Editing a nanobody against thioredoxin

The target was thioredoxin from Acidimicrobiia.

Target sequence: MTTRPHPTTDARFAFDVLRADQPVVVDFYADWCRSCQLLDPVLDELAADWGDRIRVVKLDVEANPHTAERYGVKGIPTLILFEAGEERDRMVNVIRRQAIEDRLGTLVP

Starting nanobody, numbered sequentially along the chain: QVQLQESGGGLVQAGGSLRLSCAASGSSIIGTSVTWYRQAPGKQREWVATMIFPDMFFYASSVEGRFTLSRDNAKNTVYLQMNSLKPEDTAVYYCNLKRGGRDYWGQGTQVTVSS

Co-folded model of the target and the binder:
Amino acid sequence: MTTRPHPTTDARFAFDVLRADQPVVVDFYADWCRSCQLLDPVLDELAADWGDRIRVVKLDVEANPHTAERYGVKGIPTLILFEAGEERDRMVNVIRRQAIEDRLGTLVP
Amino acid sequence: QVQLQESGGGLVQAGGSLRLSCAASGSSIIGTSVTWYRQAPGKQREWVATMIFPDMFFYASSVEGRFTLSRDNAKNTVYLQMNSLKPEDTAVYYCNLKRGGRDYWGQGTQVTVSS
Repeated sequence: MTTRPHPTTDARFAFDVLRADQPVVVDFYADWCRSCQLLDPVLDELAADWGDRIRVVKLDVEANPHTAERYGVKGIPTLILFEAGEERDRMVNVIRRQAIEDRLGTLVP
Repeated sequence: QVQLQESGGGLVQAGGSLRLSCAASGSSIIGTSVTWYRQAPGKQREWVATMIFPDMFFYASSVEGRFTLSRDNAKNTVYLQMNSLKPEDTAVYYCNLKRGGRDYWGQGTQVTVSS
């Protein structure tokens, strides 16, 4: 089975992210964001490789501004790592696979 | 019925300034995303800047530092202040409002920057 990033919303964020049993990486993005578009295939690969160990979700900040505001997202793309319902780290404008893996490898053994 | 009306375009010398307005009716701009696009003849439409309510603002690299978004909630209007204009800024400027999964577009306003 192939694990893929899946969308979340303001209404579903608590269920999809905060109540998840595993670490969750949330990609805050918008359709017009070029760097976000370059990040998409990287996250597709990472989600497939991580499987159930780390969940990858995506949140469109245009459609879901309340969650973006709640977490103070001021630049996109922003990746936020959640564990047990708490933000552990974030990466702003980081789109290279190795940089993401290096950062997350120090936080999610 | 949601309607958007752009205004404020015109002819300006390079280095000059213009302020574009996007006035909405039939929908509040509160809780929405408002985006400016531009299109020069023979070119693809280009993203310029987006305001996501309440206070997230994003700019294309070609305009960052020169263009500034603002809003007036009482007038239900979003503004694009364009400073240090260049001939390559010449285009028809369109505003777009996103609400409830739907897009709404204005008719556009012409900006012409002469050298």

All structures and binding changes described here were predicted by computation, and none was measured.

The first round made the edit T50V in the binder's CDR2, and the predicted effect was negative. T50 had rested against W32, in a loop of the target, whereas the variant could not be placed with confidence. Valine is nearly the same shape as threonine but has a methyl in place of the hydroxyl, which suggested that the hydroxyl mattered. The starting design remained the incumbent, the best design so far.

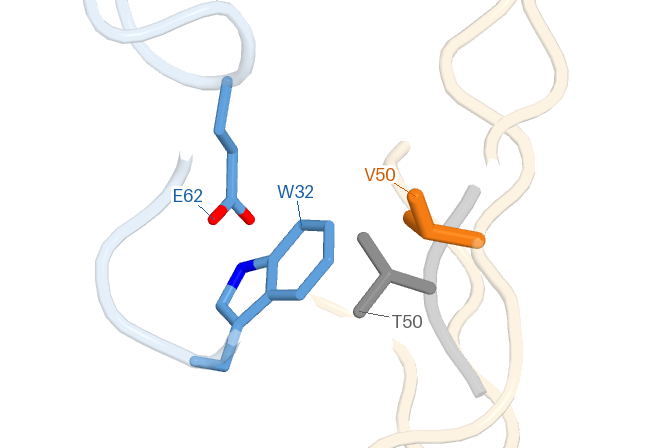
T50V beside target W32 and E62, with the old side chain in gray, the new one in orange and target residues in blue. These views use one predicted model apiece and draw its polar contacts as dashes; the text goes by what most predictions agree on, which may be fewer bonds.

Round 2 combined S33R in CDR1 with T50I, and the pair was predicted to impair binding. Binder S33 had formed a hydrogen bond to E62, another target loop residue. Arginine might seem a natural partner for glutamate, but no reliable pose emerged. Its length or the lost hydroxyl at position 50 could have been responsible.

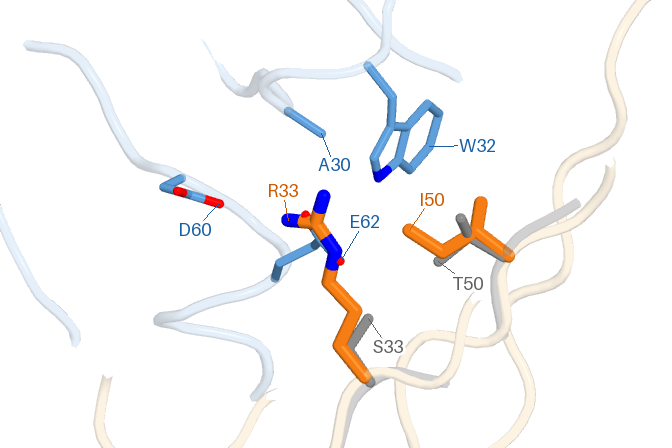
S33R and T50I laid onto the earlier design's pose, with target A30, W32, D60 and E62.

With T50V and F58W in round 3, the modelled interface deteriorated. F58, in CDR2, had lain against target W32, G75 and I76, and the variant's position was uncertain. Since T50V had been unfavorable alone, the round said little about tryptophan.

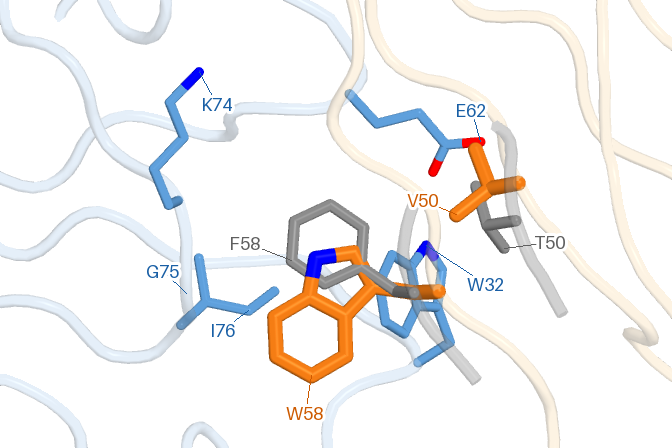
F58W and T50V near target W32, E62, K74, G75 and I76.

Round 4 tried I52Y and F58I, both in CDR2, and was predicted to be harmful. Binder I52 had contacted target V61 and E62. No dependable complex was found, perhaps because tyrosine crowded that spot or because isoleucine could not replace the broad ring of F58.

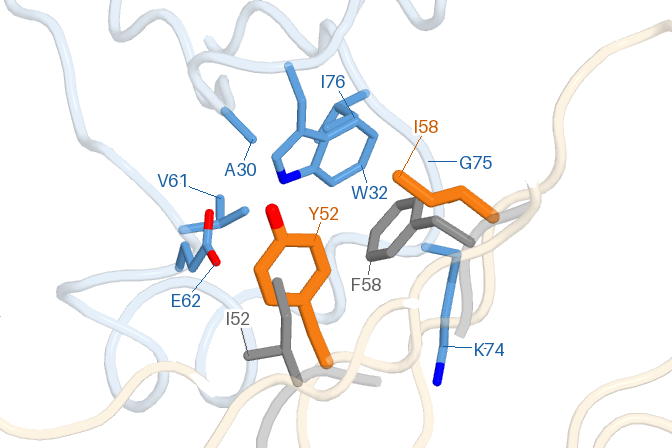
F58I and I52Y among target W32, V61, E62, G75 and I76.

In round 5, T50I alone had a negative predicted effect. The incumbent's contact with target W32 gave way to an uncertain pose. As with valine, a more hydrophobic side chain brought no benefit, even next to a tryptophan.

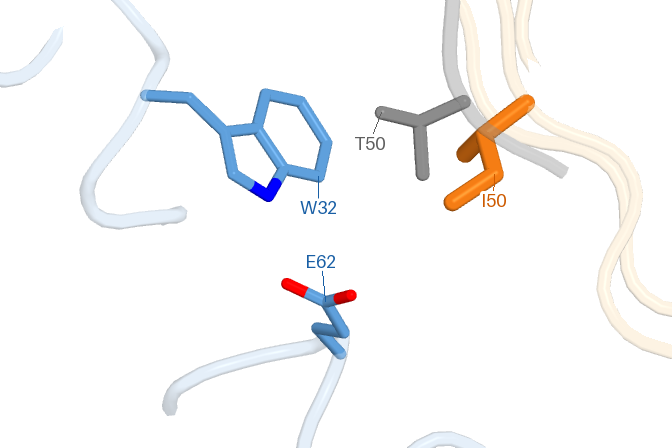
T50I with target W32 and E62.

Round 6 paired T35S in CDR1 with T50N, and the modelled interface deteriorated. Binder T35 had only grazed target E62, while T50 had sat against target W32. The variant could not be positioned reliably, hinting that polarity alone was insufficient at position 50, although the edits were not separated.

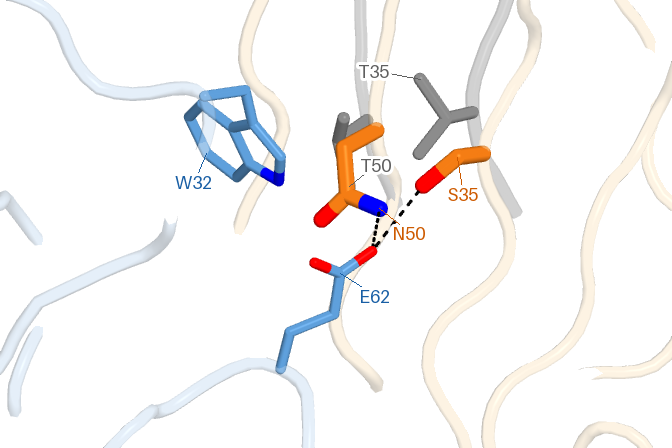
T50N and T35S beside target W32 and E62.

Round 7 introduced I52V and F53T in CDR2, which were predicted to improve binding. Where I52 had met target V61 and E62, the smaller V52 met E62 and the helix residue P65. Binder position 53 only brushed P65 before and after. Elsewhere, K98 in CDR3 gained a salt bridge to target E62. Smaller side chains may have let the binder settle more favorably, but neither edit could be credited alone. Both were carried forward in the new incumbent.

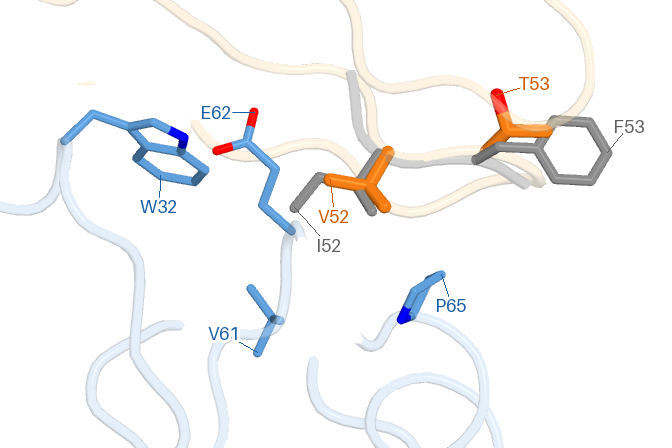
I52V and F53T with target W32, V61, E62 and P65.

The edit in round 8, T35F, was predicted to be harmless but no real help. Binder T35 had been at the edge of contact with target W32 and E62; phenylalanine leaned on W32, and the pose shifted. The binder's framework residue W47 gained contact with target C33 and I76, and binder F58 with target A68. In exchange, binder S33 lost its hydrogen bond and contact with target E62, and V52 parted from target P65. Gains and losses apparently cancelled, and the incumbent stayed.

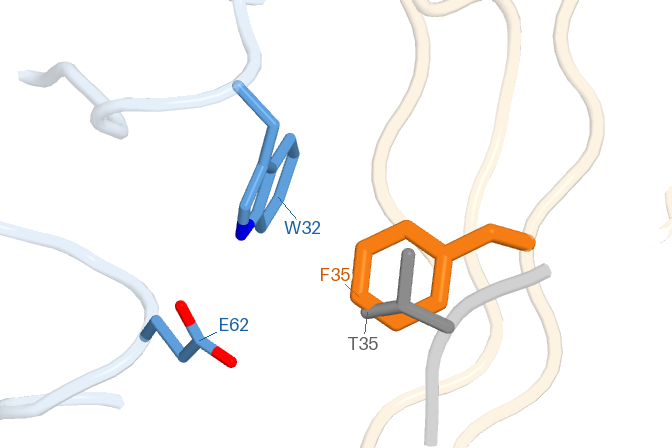
T35F near target W32 and E62.

Round 9 made the edit D103R in CDR3, and the predicted effect was strongly positive. D103 had made no lasting contact, but R103 formed salt bridges with target D31 and E62. Binder K98 also gained a salt bridge to D31, T50 a hydrogen bond to target W32, and T53 closer contact with target P65. Packing was lost between binder P54 and target E69, and between K98 and E62. Exchanging a negative charge for a long, positive side chain probably suited these acidic loops. This variant became the incumbent.

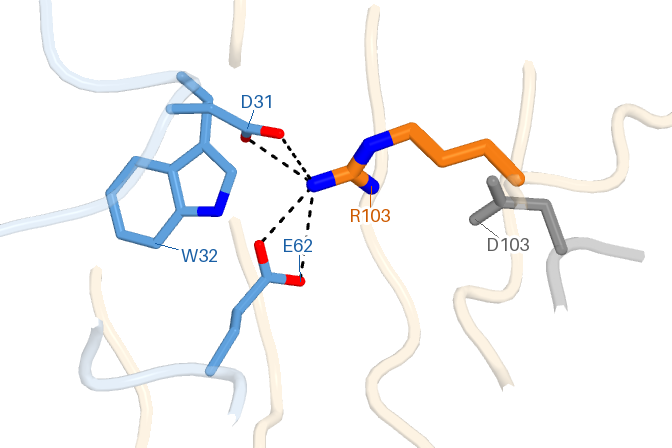
D103R with target D31, W32 and E62.

In round 10, F58D made the modelled interface deteriorate sharply. The binder's phenyl ring had been touching target W32, V61, K74, G75 and I76, and with aspartate no trustworthy pose remained. A short, charged side chain would cover little of this largely nonpolar patch and would probably be costly to bury.

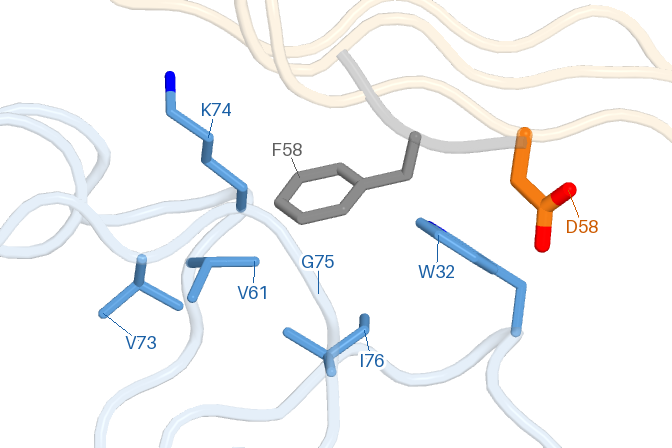
F58D amid target W32, V61, V73, K74, G75 and I76.

Round 11 combined S33M with R103Y and was predicted to be very harmful. The edits removed the hydroxyl that had bonded to target E62 and the charge that had paired with target D31 and E62. Either loss could have explained why the variant had no clear placement.

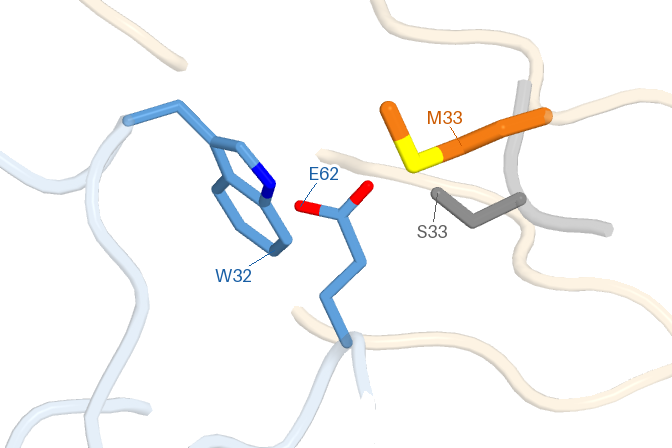
S33M beside target W32 and E62.

T50N and M56K, tried together in CDR2 in round 12, were predicted to impair binding severely. Binder T50 had hydrogen-bonded to target W32, and M56 had lain along target helix residues P65, A68 and E69. Lysine might in principle have paired with E69, but the pose was too uncertain to show it, and the blame could not be divided.

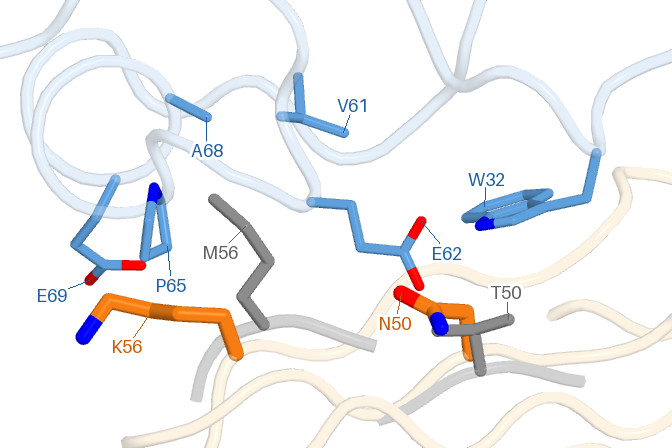
M56K and T50N with target W32, E62, P65, A68 and E69.

For T50R with R103Y in round 13, the predicted effect was strongly negative. The variant gave up the threonine bonded to target W32 and the arginine bridging target D31 and E62, and it found no convincing pose. A positive charge at position 50 evidently did not make up for those losses.

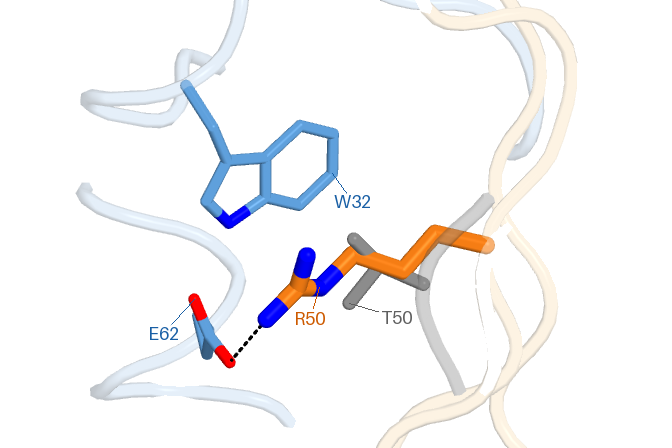
T50R near target W32 and E62.

Round 14 tested T50Q alone, and the modelled interface deteriorated greatly. T50 had fitted against target W32 and E62 while hydrogen-bonding to W32. Glutamine can also form hydrogen bonds, yet the variant could not be placed securely. Together with the valine and isoleucine results, this suggested that the site needed both threonine's compactness and its hydroxyl.

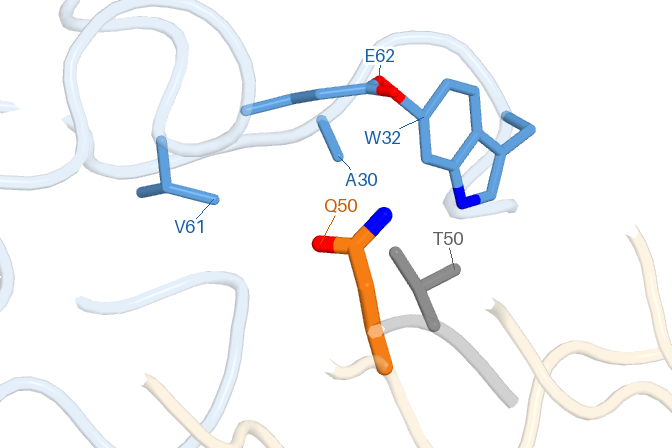
T50Q with target A30, W32, V61 and E62.

In round 15, F58L and K98Y were predicted to be very harmful. Binder L58 still reached target W32, G75 and I76, but no longer V61 or K74. Y98 rested against target E62 without lysine's salt bridges to D31 and E62. The hydrogen bond from binder T50 to target W32 also disappeared, as did the contacts of binder V52 with E62 and binder M56 with P65. Reduced nonpolar coverage and lost charge pairing may both have contributed.

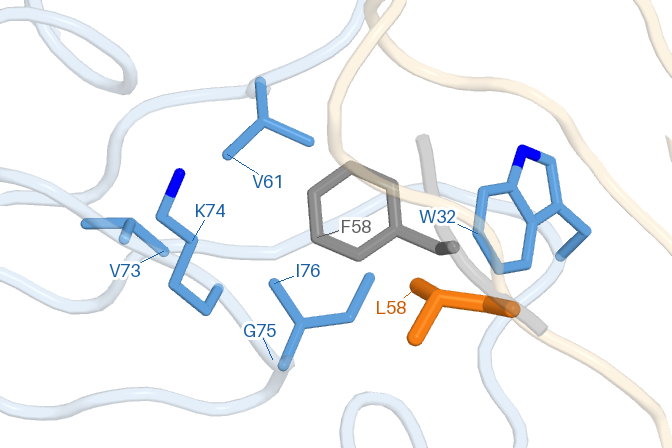
F58L among target W32, V61, V73, K74, G75 and I76.

Round 16 made the edit R103E, which was predicted to impair binding. Arginine's salt bridges to target D31 and E62 vanished, glutamate found no stable partner, and binder K98 lost its bridge to D31. This mirrored round 9 and supported the inference that the acidic loops favored a positive charge here.

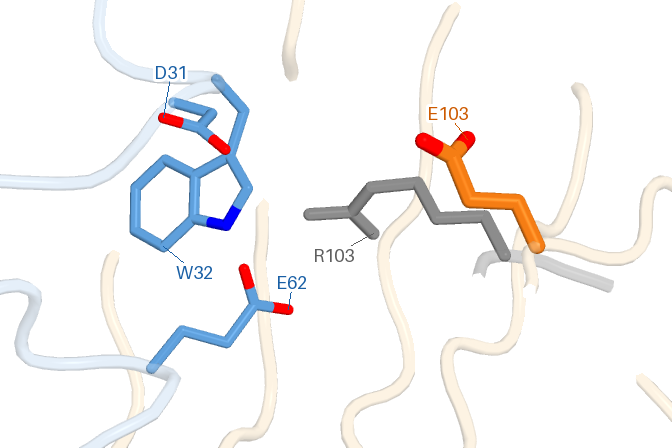
R103E beside target D31, W32 and E62.

With M56L in round 17, the modelled interface improved. Leucine touched the same target helix residues as methionine had, P65, A68 and E69, so the contacts did not explain the gain. One possibility was that the less flexible leucine gave up less freedom on binding. The edit was kept in the new incumbent.

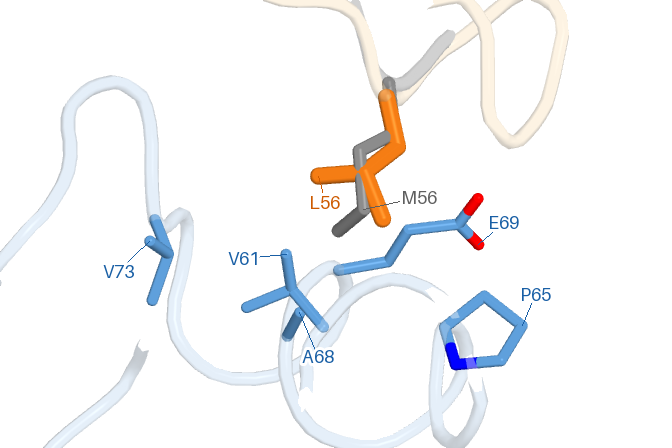
M56L with target V61, P65, A68, E69 and V73.

Round 18 paired V52Y with L56F, and the predicted effect was strongly negative. Binder V52 had sat against target E62 and P65, and L56 against the helix. With aromatic rings at both positions, the complex could not be modelled with confidence. Crowding was plausible, as in round 4, although tyrosine at position 52 was never tested alone.

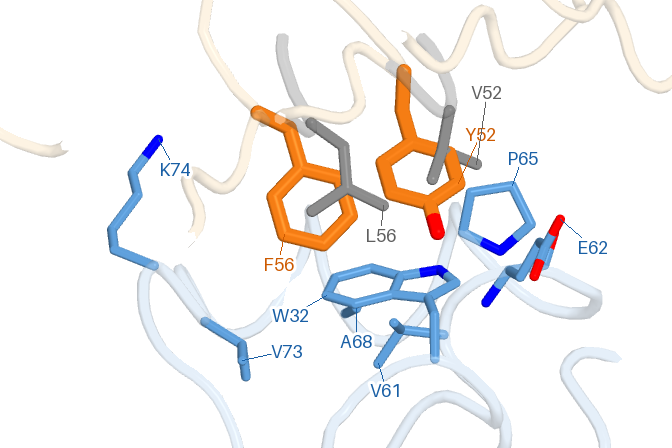
L56F and V52Y near target W32, V61, E62, P65 and A68.

In round 19, S33L and D55S were predicted to impair binding severely. Binder S33 had hydrogen-bonded to target E62, while D55 in CDR2 had only skimmed target E69 and K74. The variant had no well-defined pose. Loss of the serine hydroxyl seemed the likelier cause, but the pair did not isolate it.

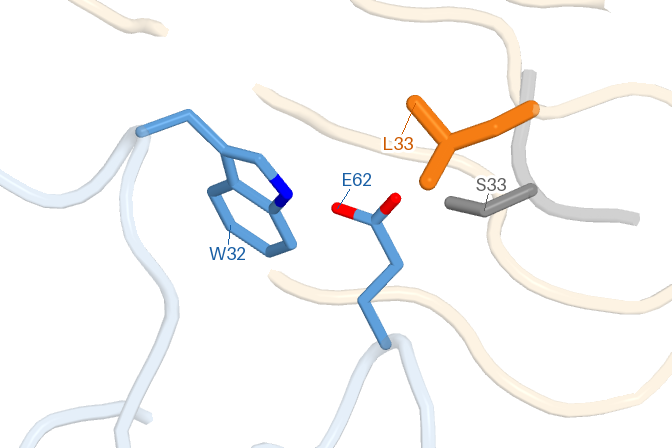
S33L beside target W32 and E62.

The best design overall was the incumbent from round 17, carrying I52V, F53T, M56L and D103R. Together these edits were predicted to improve binding greatly over the start, and the interface was modelled with confidence. In that model, binder T53 also formed a hydrogen bond to target E69, and the salt bridges of binder K98 extended to target D60.

Final sequence: QVQLQESGGGLVQAGGSLRLSCAASGSSIIGTSVTWYRQAPGKQREWVATMVTPDLFFYASSVEGRFTLSRDNAKNTVYLQMNSLKPEDTAVYYCNLKRGGRRYWGQGTQVTVSS

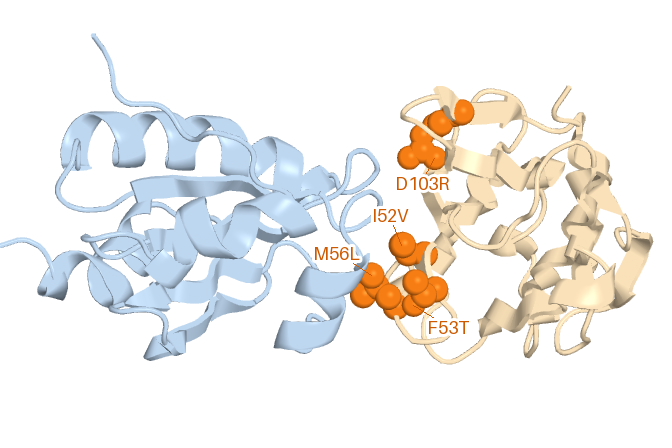
The whole final complex, with the target in pale blue, the binder in pale orange and the side chains that differ from the start as orange spheres.

Against this target, the predictions favored positive side chains in CDR3, with K98 and R103 facing the acidic patch around target D31 and E62. They favored small hydroxyl-bearing residues nearby, S33 for target E62 and T50 for target W32, with the firmer evidence at position 50. Binder W47 and F58 supplied aromatic surfaces for W32, and F58 also covered target V61 and K74 to I76. Along the target helix, the modestly sized V52, T53 and L56 fared best. The predictions argued against acidic residues at binder positions 58 and 103 and against nonpolar or longer replacements for T50. They also disfavored bulky residues at positions 33 and 52, though only on the evidence of combined edits.